Binder design against a LytTR family DNA-binding domain

The target is a LytTR family DNA-binding domain-containing protein from Clostridium.

Target sequence: MEKILVLAKDESALKDLREFIENHENIKEFQLNTEGKEEQNFNLGVNKLPISKDGSVYFINYEDILYINVKGRELNIVTYNATHTCEESLTFIENRLKGNTFMKCHRSYIVNLTKVNKITHWVNGIYLLELEGIEEKVPVSRSYYKDLKLILEI

Starting binder: SEYELNPSPETELPLLKFLKKMAEKDLKRVKSKKKRKQVKNEIEFIELEIKAAESGEKDGGPLYADIYGEDEDEYAKELKKFAKKHGIPLRKV

Structure prediction before any mutation:
């Protein structure tokens, strides 16, 4: 489990940073002023996906996420240990994941590219992604496969 | 031969169900182990798309049908008839 340490000198900055973490993808560095001593930078390393469920916001480490899909009316975030449901649309989650290693690969799926072990042709220009540590395979539609090839330089 | 079909939101599910029926018929006739696996994979893909369409996920994009073998002309005729009946644009690619 990744822990995030946030240090701020005043309450206004801390409030803004909490809000930023809840609504944004990554914070790489935060500069602290420490009583006239040399300034220190720290890397927050925030790599968490905020999701809404039952009026609360939950944070899931990106490194734990294998893929995200929609089945029925539920958006499911599949991790190594559990499947988390949330109230957001796939499009909303996709936008929140911009600038990360996630890619929409099918109208119903977003995959974490860092978790892909193997790409296999399935049928009619559709491909399957085999992921670390799970048996489920993730489909890549024909149009998204063109984008996948460009990203992976294959 | 491969055919590209561009259904509307209203015709996608009927088209998918029609394609599944065609593949199921083909599975009963095809004897080669390799070809039978290909048809089974096609059926599995179509079932995935049916579930996606039923979930309300829109804009699946074009669908592709790969028709080959000794019954190619029969299946192509059936596909073209269905596409014409439902106003689904179809082209050979």
């Amino acid at each position: 489990m990744e822990k995030i340490l946030v240090l701020a000198k005043d309450e206004s900055a801390l409030k803004d940073l909490r809000e930023f973490i809840e609504n944004h993808e990554n914070i790489k560095e935060f500069q602290l002023n420490t009583e006239g001593k040399e300034e220190q930078n720290f890397n927050l390393g925030v790599n968490k996906l905020p999701i809404s469920k039952d009026g609360s916001v939950y944070f899931i480490n990106y490194e734990d996420i294998l893929y995200i899909n929609v089945k029925g009316r539920e958006l499911n975030i599949v991790t190594y240990n559990a499947t988390h449901t949330c109230e957001e649309s796939l499009t909303f989650i996709e936008n929140r994941l911009k600038g990360n290693t996630f890619m929409k690969c099918h109208r119903s799926y977003i995959v974490n590219l860092t978790k892909v072990n193997k790409i296999t042709h399935w049928v009619n220009g559709i491909y399957l992604l085999e992921l670390e540590g799970i048996e489920e395979k993730v489909p890549v539609s024909r149009s998204y496969y063109k984008d996948l090839k460009l990203i992976l330089e294959i | 031969s491969e055919y590209e079909l561009n259904p509307s939101p209203e015709t996608e599910l009927p088209l998918l169900k029609f394609l599944k029926k065609m593949a199921e018929k083909d599975l009963k006739r095809v004897k080669s182990k390799k070809k039978r696996k290909q048809v089974k994979n096609e059926i599995e893909f179509i079932e995935l798309e049916i579930k996606a369409a039923e979930s309300g996920e829109k804009d699946g994009g074009p669908l592709y049908a790969d028709i080959y073998g000794e019954d190619e002309d029969e299946y192509a005729k059936e596909l073209k008839k269905f596409a014409k009946k439902h106003g689904i644009p179809l082209r050979k690619v």

All structures and changes in binding described here come from computation, and none has been measured.

The first design carries E42Q/A52K, and computed binding goes down sharply from the starting baseline. Both swaps are in the binder's second helix, where Glu42 only grazes target Val123 and Asn124, and Ala52 sits against target Arg107. The variant cannot be placed reliably on the target. A long, positive lysine may crowd and repel the arginine, though its effect cannot be separated from that of E42Q.

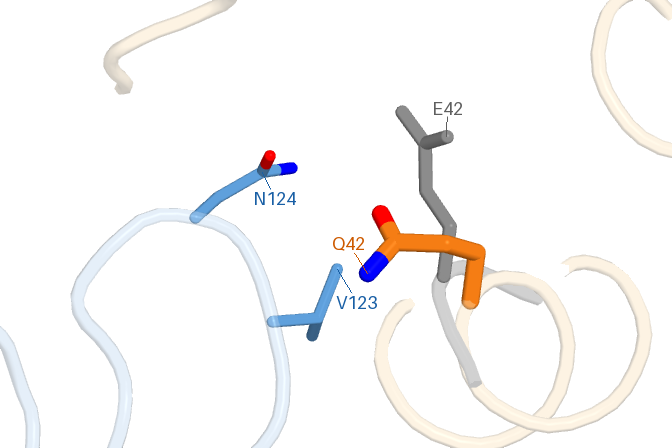
E42Q laid onto the earlier pose near target Val123 and Asn124, with the old side chain gray, the new one orange and target residues blue. Only one of the repeated predictions is pictured each time, with dashes for its possible hydrogen bonds; the description keeps to bonds found in a majority of the models.

With G60W, computed binding goes down. Binder Gly60 lies in a loop that brushes target Arg107, and the tryptophan version has no dependable bound structure. The loop may lack room for a large ring, or may need the backbone freedom that glycine allows.

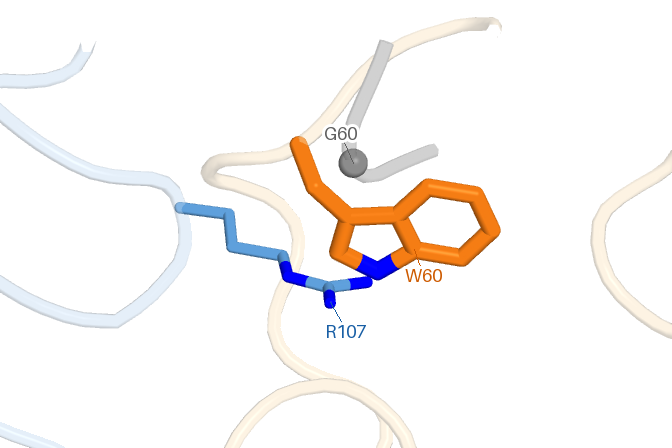
G60W overlaid on the earlier pose, beside target Arg107.

E57Q sends computed binding up and becomes the baseline. Glu57, in a binder loop, rests against target Val70. Gln57 keeps that contact and also meets target Arg107, with which it forms a backbone hydrogen bond. Giving up a negative charge near an arginine might look costly, but the glutamate had no salt bridge there, and a neutral amide of similar size appears to let the loop settle closer.

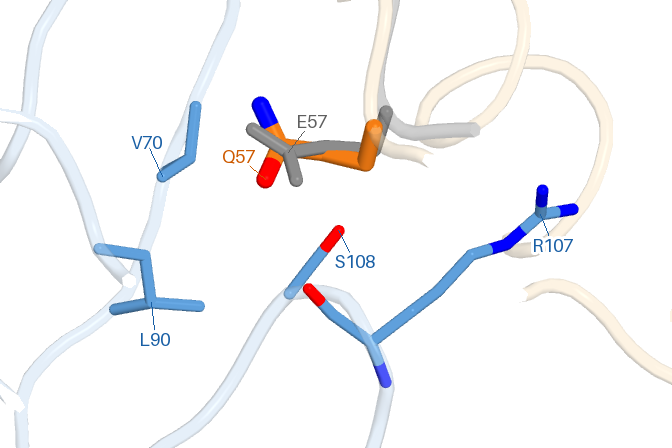
E57Q with target Val70, Leu90, Arg107 and Ser108.

For F45Y/L48G, computed binding falls far below the baseline. In the binder's second helix, Phe45 lies against a hydrophobic patch of target Trp122, Val123 and Ile126, while Leu48 meets target His106 and Pro139. The variant's placement is uncertain. Glycine removes the leucine side chain and tends to destabilize helices, which makes it a plausible cause, although the pair does not isolate it.

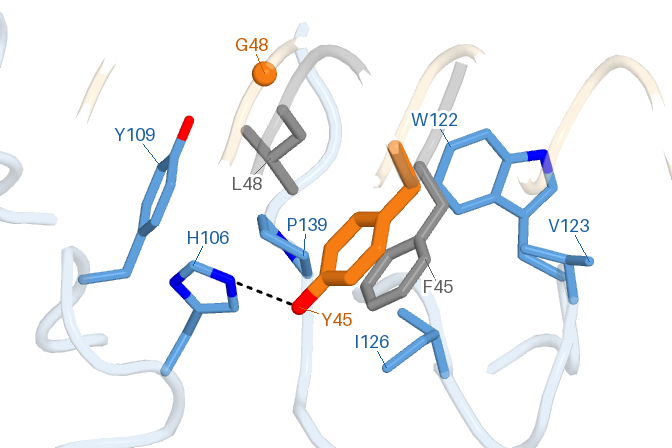
F45Y/L48G among target His106, Tyr109, Trp122, Val123, Ile126 and Pro139.

E42T/Y64Q lowers computed binding by a wide margin. Binder Thr42 still skims target Val123. On the binder's second strand, Tyr64 leans on target Arg142, and Gln64 keeps that contact while also reaching target Asn124. Elsewhere, binder Asp66 comes against Asn124, and binder Glu2 loses its salt bridge to Arg142. The added contacts may be poor compensation for losing both an aromatic ring and a charge partner at this arginine.

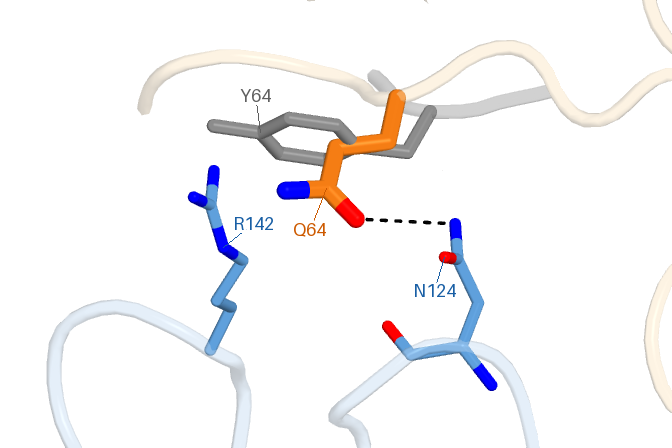
Y64Q with target Asn124 and Arg142.

When Y64D is made alone, computed binding goes down steeply. An aspartate could in principle pair with target Arg142, which binder Tyr64 lies against, but no trustworthy complex emerges to show such a pairing. On this baseline, the broad face of the ring seems to be worth more than a short acidic side chain.

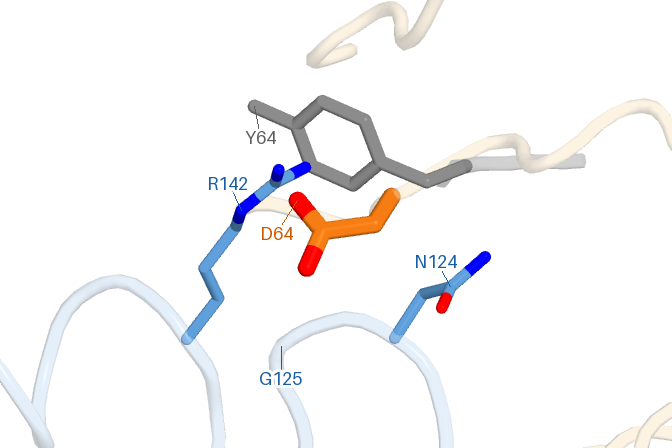
Y64D near target Asn124, Gly125 and Arg142.

The design with E2Q/N41T shows a large drop in computed binding. Glu2, on the binder's first strand, forms a salt bridge with target Arg142, and Asn41, in its second helix, touches target Trp122 and Val123. Glutamine lacks the charge for that bridge, and the branched threonine is a poor helix former. Either could be responsible, and the variant's contacts are too uncertain to decide.

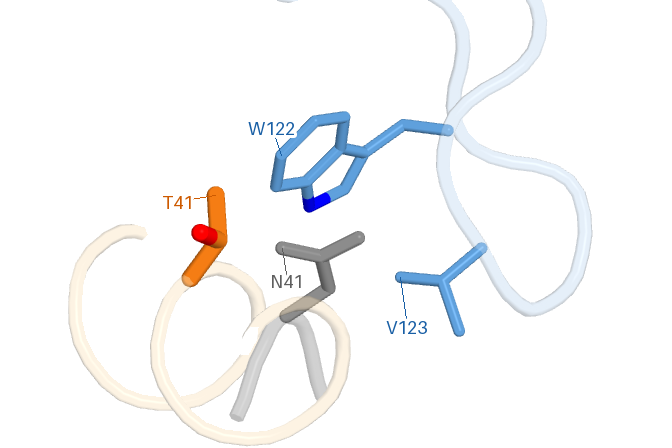
N41T beside target Trp122 and Val123.

N41F takes computed binding far down. Binder Asn41 adjoins target Trp122 and Val123, which might seem good company for phenylalanine, yet the variant has no well-defined position on the target. Space at this part of the patch may be too tight for a ring.

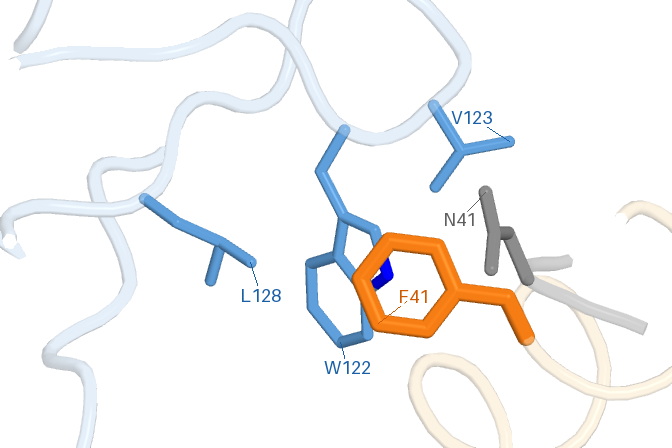
N41F superimposed on the earlier pose, with target Trp122, Val123 and Leu128.

Computed binding goes down heavily with E42I/F45W. Binder Glu42 is at the fringe of the interface, whereas binder Phe45 is seated on target Trp122, Val123 and Ile126. No reliable contacts can be read for the new residues. Tryptophan may be too bulky for that seat, and the branched isoleucine may also strain the helix.

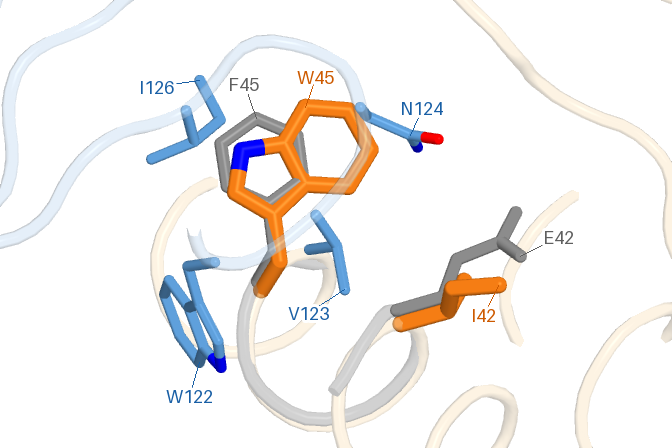
E42I/F45W with target Trp122, Val123, Asn124 and Ile126.

L48I/E49N brings a steep fall in computed binding. Binder Leu48 fits against target His106 and Pro139. Its helix neighbor Glu49 hydrogen bonds to His106 and holds target Arg107 through a salt bridge and a backbone hydrogen bond. The variant finds no convincing fit. Asparagine is shorter and uncharged, so it probably cannot sustain this network, though the altered branching at position 48 could contribute.

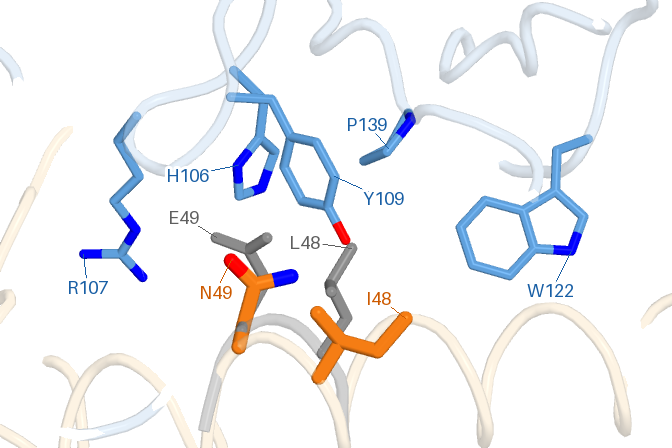
L48I/E49N laid onto the earlier pose, with target His106, Arg107, Tyr109, Trp122 and Pro139.

With E12D/E44R, computed binding ends up much lower. Glu12, in the binder's first helix, makes a salt bridge to target Arg107, and Glu44, in its second, lies along target Trp122. How the variant would sit is unclear. Aspartate may be too short to reach Arg107, and a long, positive side chain at position 44 may upset the fit against the tryptophan.

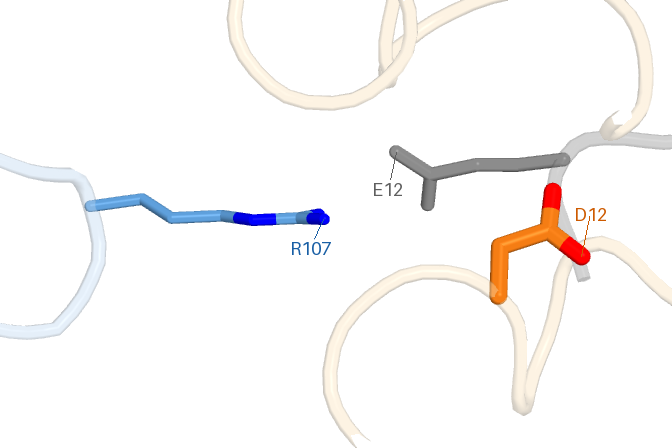
E12D overlaid on the earlier pose, next to target Arg107.

N41D/F45Q pushes computed binding down a long way. Binder Asn41 and Phe45 both contact target Trp122 and Val123, with Phe45 extending to Ile126. The swaps put a charge and a polar amide against this hydrophobic surface, where shedding their water would probably be costly. No credible bound arrangement is available to show which matters more.

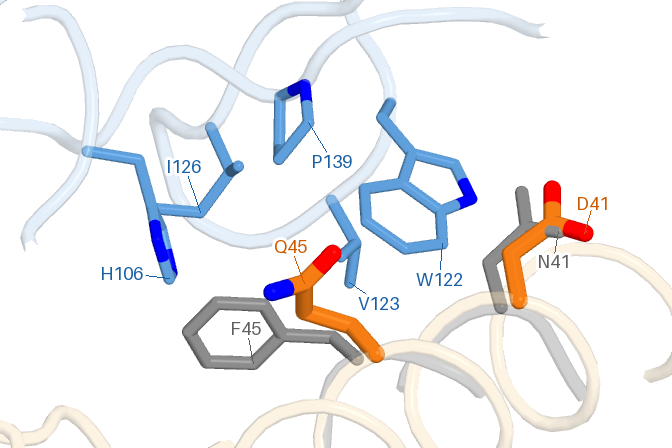
N41D/F45Q placed on the earlier pose, with target His106, Trp122, Val123, Ile126 and Pro139.

After G60E, computed binding goes down sharply. Binder Gly60 makes only glancing contact with target Arg107, and offering that arginine a glutamate leaves the complex poorly defined. Since both an aromatic and an acidic residue lose here, the likelier need is for glycine's small size or flexibility.

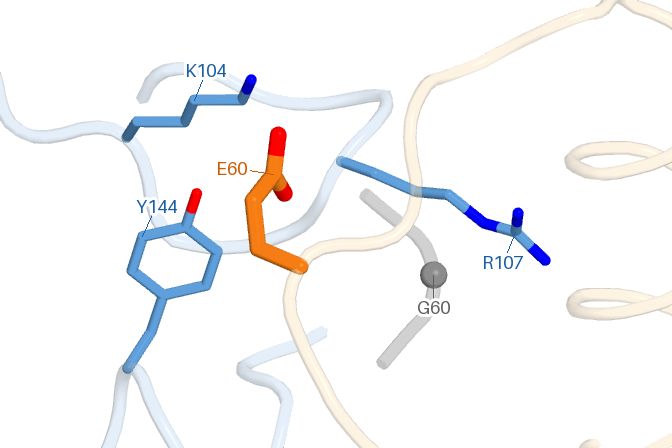
G60E superimposed on the earlier pose, with target Lys104, Arg107 and Tyr144.

E44D raises computed binding and joins E57Q in the baseline. Binder Asp44 rests on target Trp122 just as Glu44 does, with the same charge on a side chain one carbon shorter. The more compact residue may fit beside the ring more easily, but the contacts do not explain the gain.

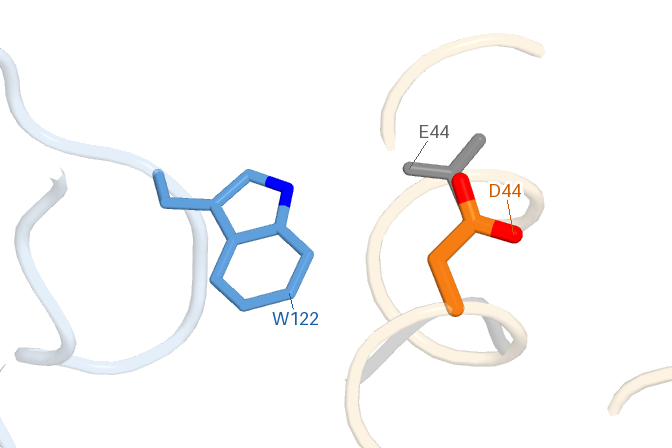
E44D beside target Trp122.

Computed binding goes up with F45Y/K51E, and both swaps are carried forward. Binder Tyr45 keeps the phenylalanine's contacts with target Trp122, Val123 and Ile126. Farther along the same helix, Lys51 has no lasting contact with the target, whereas Glu51 hydrogen bonds to the backbone of target Gly72. That bond may account for the rise, although neither swap is tested alone. Tyrosine is evidently tolerated here, which points toward the glycine as the trouble in F45Y/L48G.

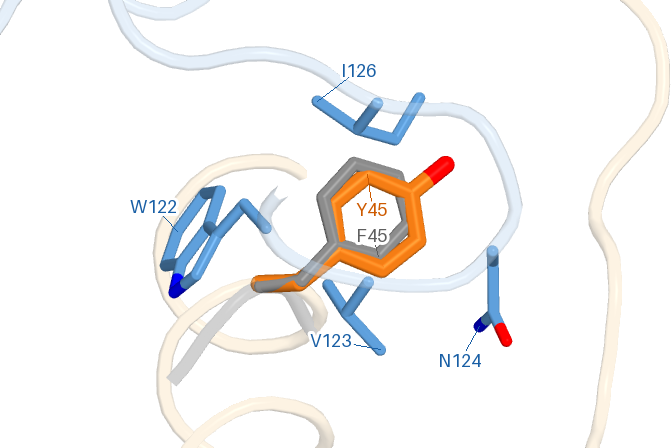
F45Y with target Trp122, Val123, Asn124 and Ile126.

E42Y/Y64D moves computed binding up, and the pair enters the baseline. Binder Tyr42 sits against target Val123, which Glu42 only grazes. Binder Tyr64 lies against target Arg142 and has a backbone hydrogen bond to target Asn124, while its replacement, Asp64, touches Asn124 and forms a salt bridge with Arg142. Binder Glu2 loses its own bridge to that arginine. Elsewhere in the binder, Leu48 gains contact with target Trp122, Pro62 makes a backbone hydrogen bond to Arg142, and Asp66 hydrogen bonds to Asn124.

Y64D alone lowers computed binding greatly on an earlier baseline, so its effect appears to depend on its surroundings. Tyr42, the swaps adopted in between, or both may position the binder so that the aspartate can reach the arginine.

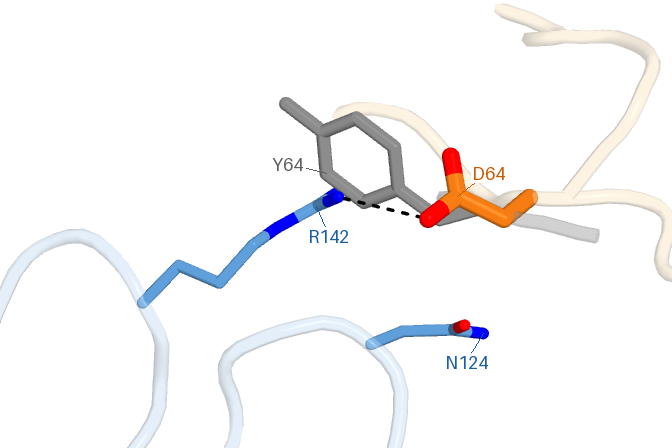
Y64D with target Asn124 and Arg142.

The best design overall carries E42Y/E44D/F45Y/K51E/E57Q/Y64D. Its computed binding is far above that of the starting binder, and its interface is predicted with confidence.

Final binder: SEYELNPSPETELPLLKFLKKMAEKDLKRVKSKKKRKQVKNYIDYIELEIEAAESGQKDGGPLDADIYGEDEDEYAKELKKFAKKHGIPLRKV

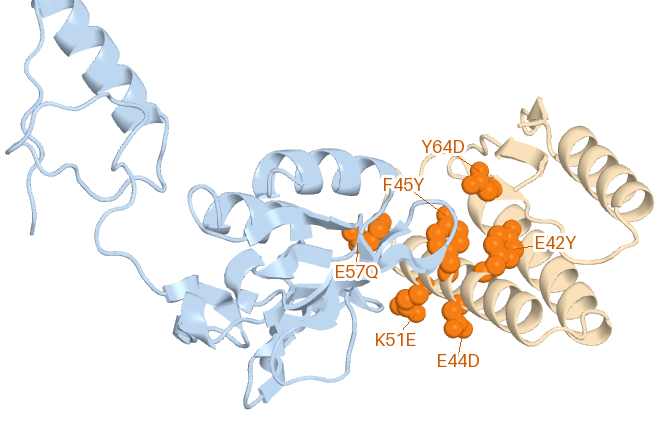
The whole final complex, with the target pale blue, the binder pale orange and the side chains that differ from the start shown as orange spheres.

The predictions favor a binder whose second helix covers the target's hydrophobic surface at Trp122, Val123, Ile126 and Pro139. On the binder, that means phenylalanine or tyrosine at position 45 and leucine at 48, flanked by the compact Asn41 and Asp44. Binder Tyr42 extends the cover over target Val123, although its benefit is seen only as part of a pair.

Around this patch, the predictions favor acidic partners for the target's arginines. Target Arg107 pairs with binder Glu12 and Glu49, with the small Ala52 and neutral Gln57 alongside. Target Arg142 pairs with binder Glu2 while position 64 is tyrosine, or with binder Asp64 in the setting of the best design. Binder Glu51 and Ser55 supply hydrogen bonds to the backbone of target Gly72.

The swaps most clearly disfavored are phenylalanine at binder position 41, tryptophan or glutamate in place of Gly60, and Y64D without supporting changes. Paired swaps suggest, less firmly, avoiding tryptophan or glutamine at 45, glycine or isoleucine at 48, positive residues at 44 and 52, and any shortening or neutralizing of the binder glutamates that hold target Arg107.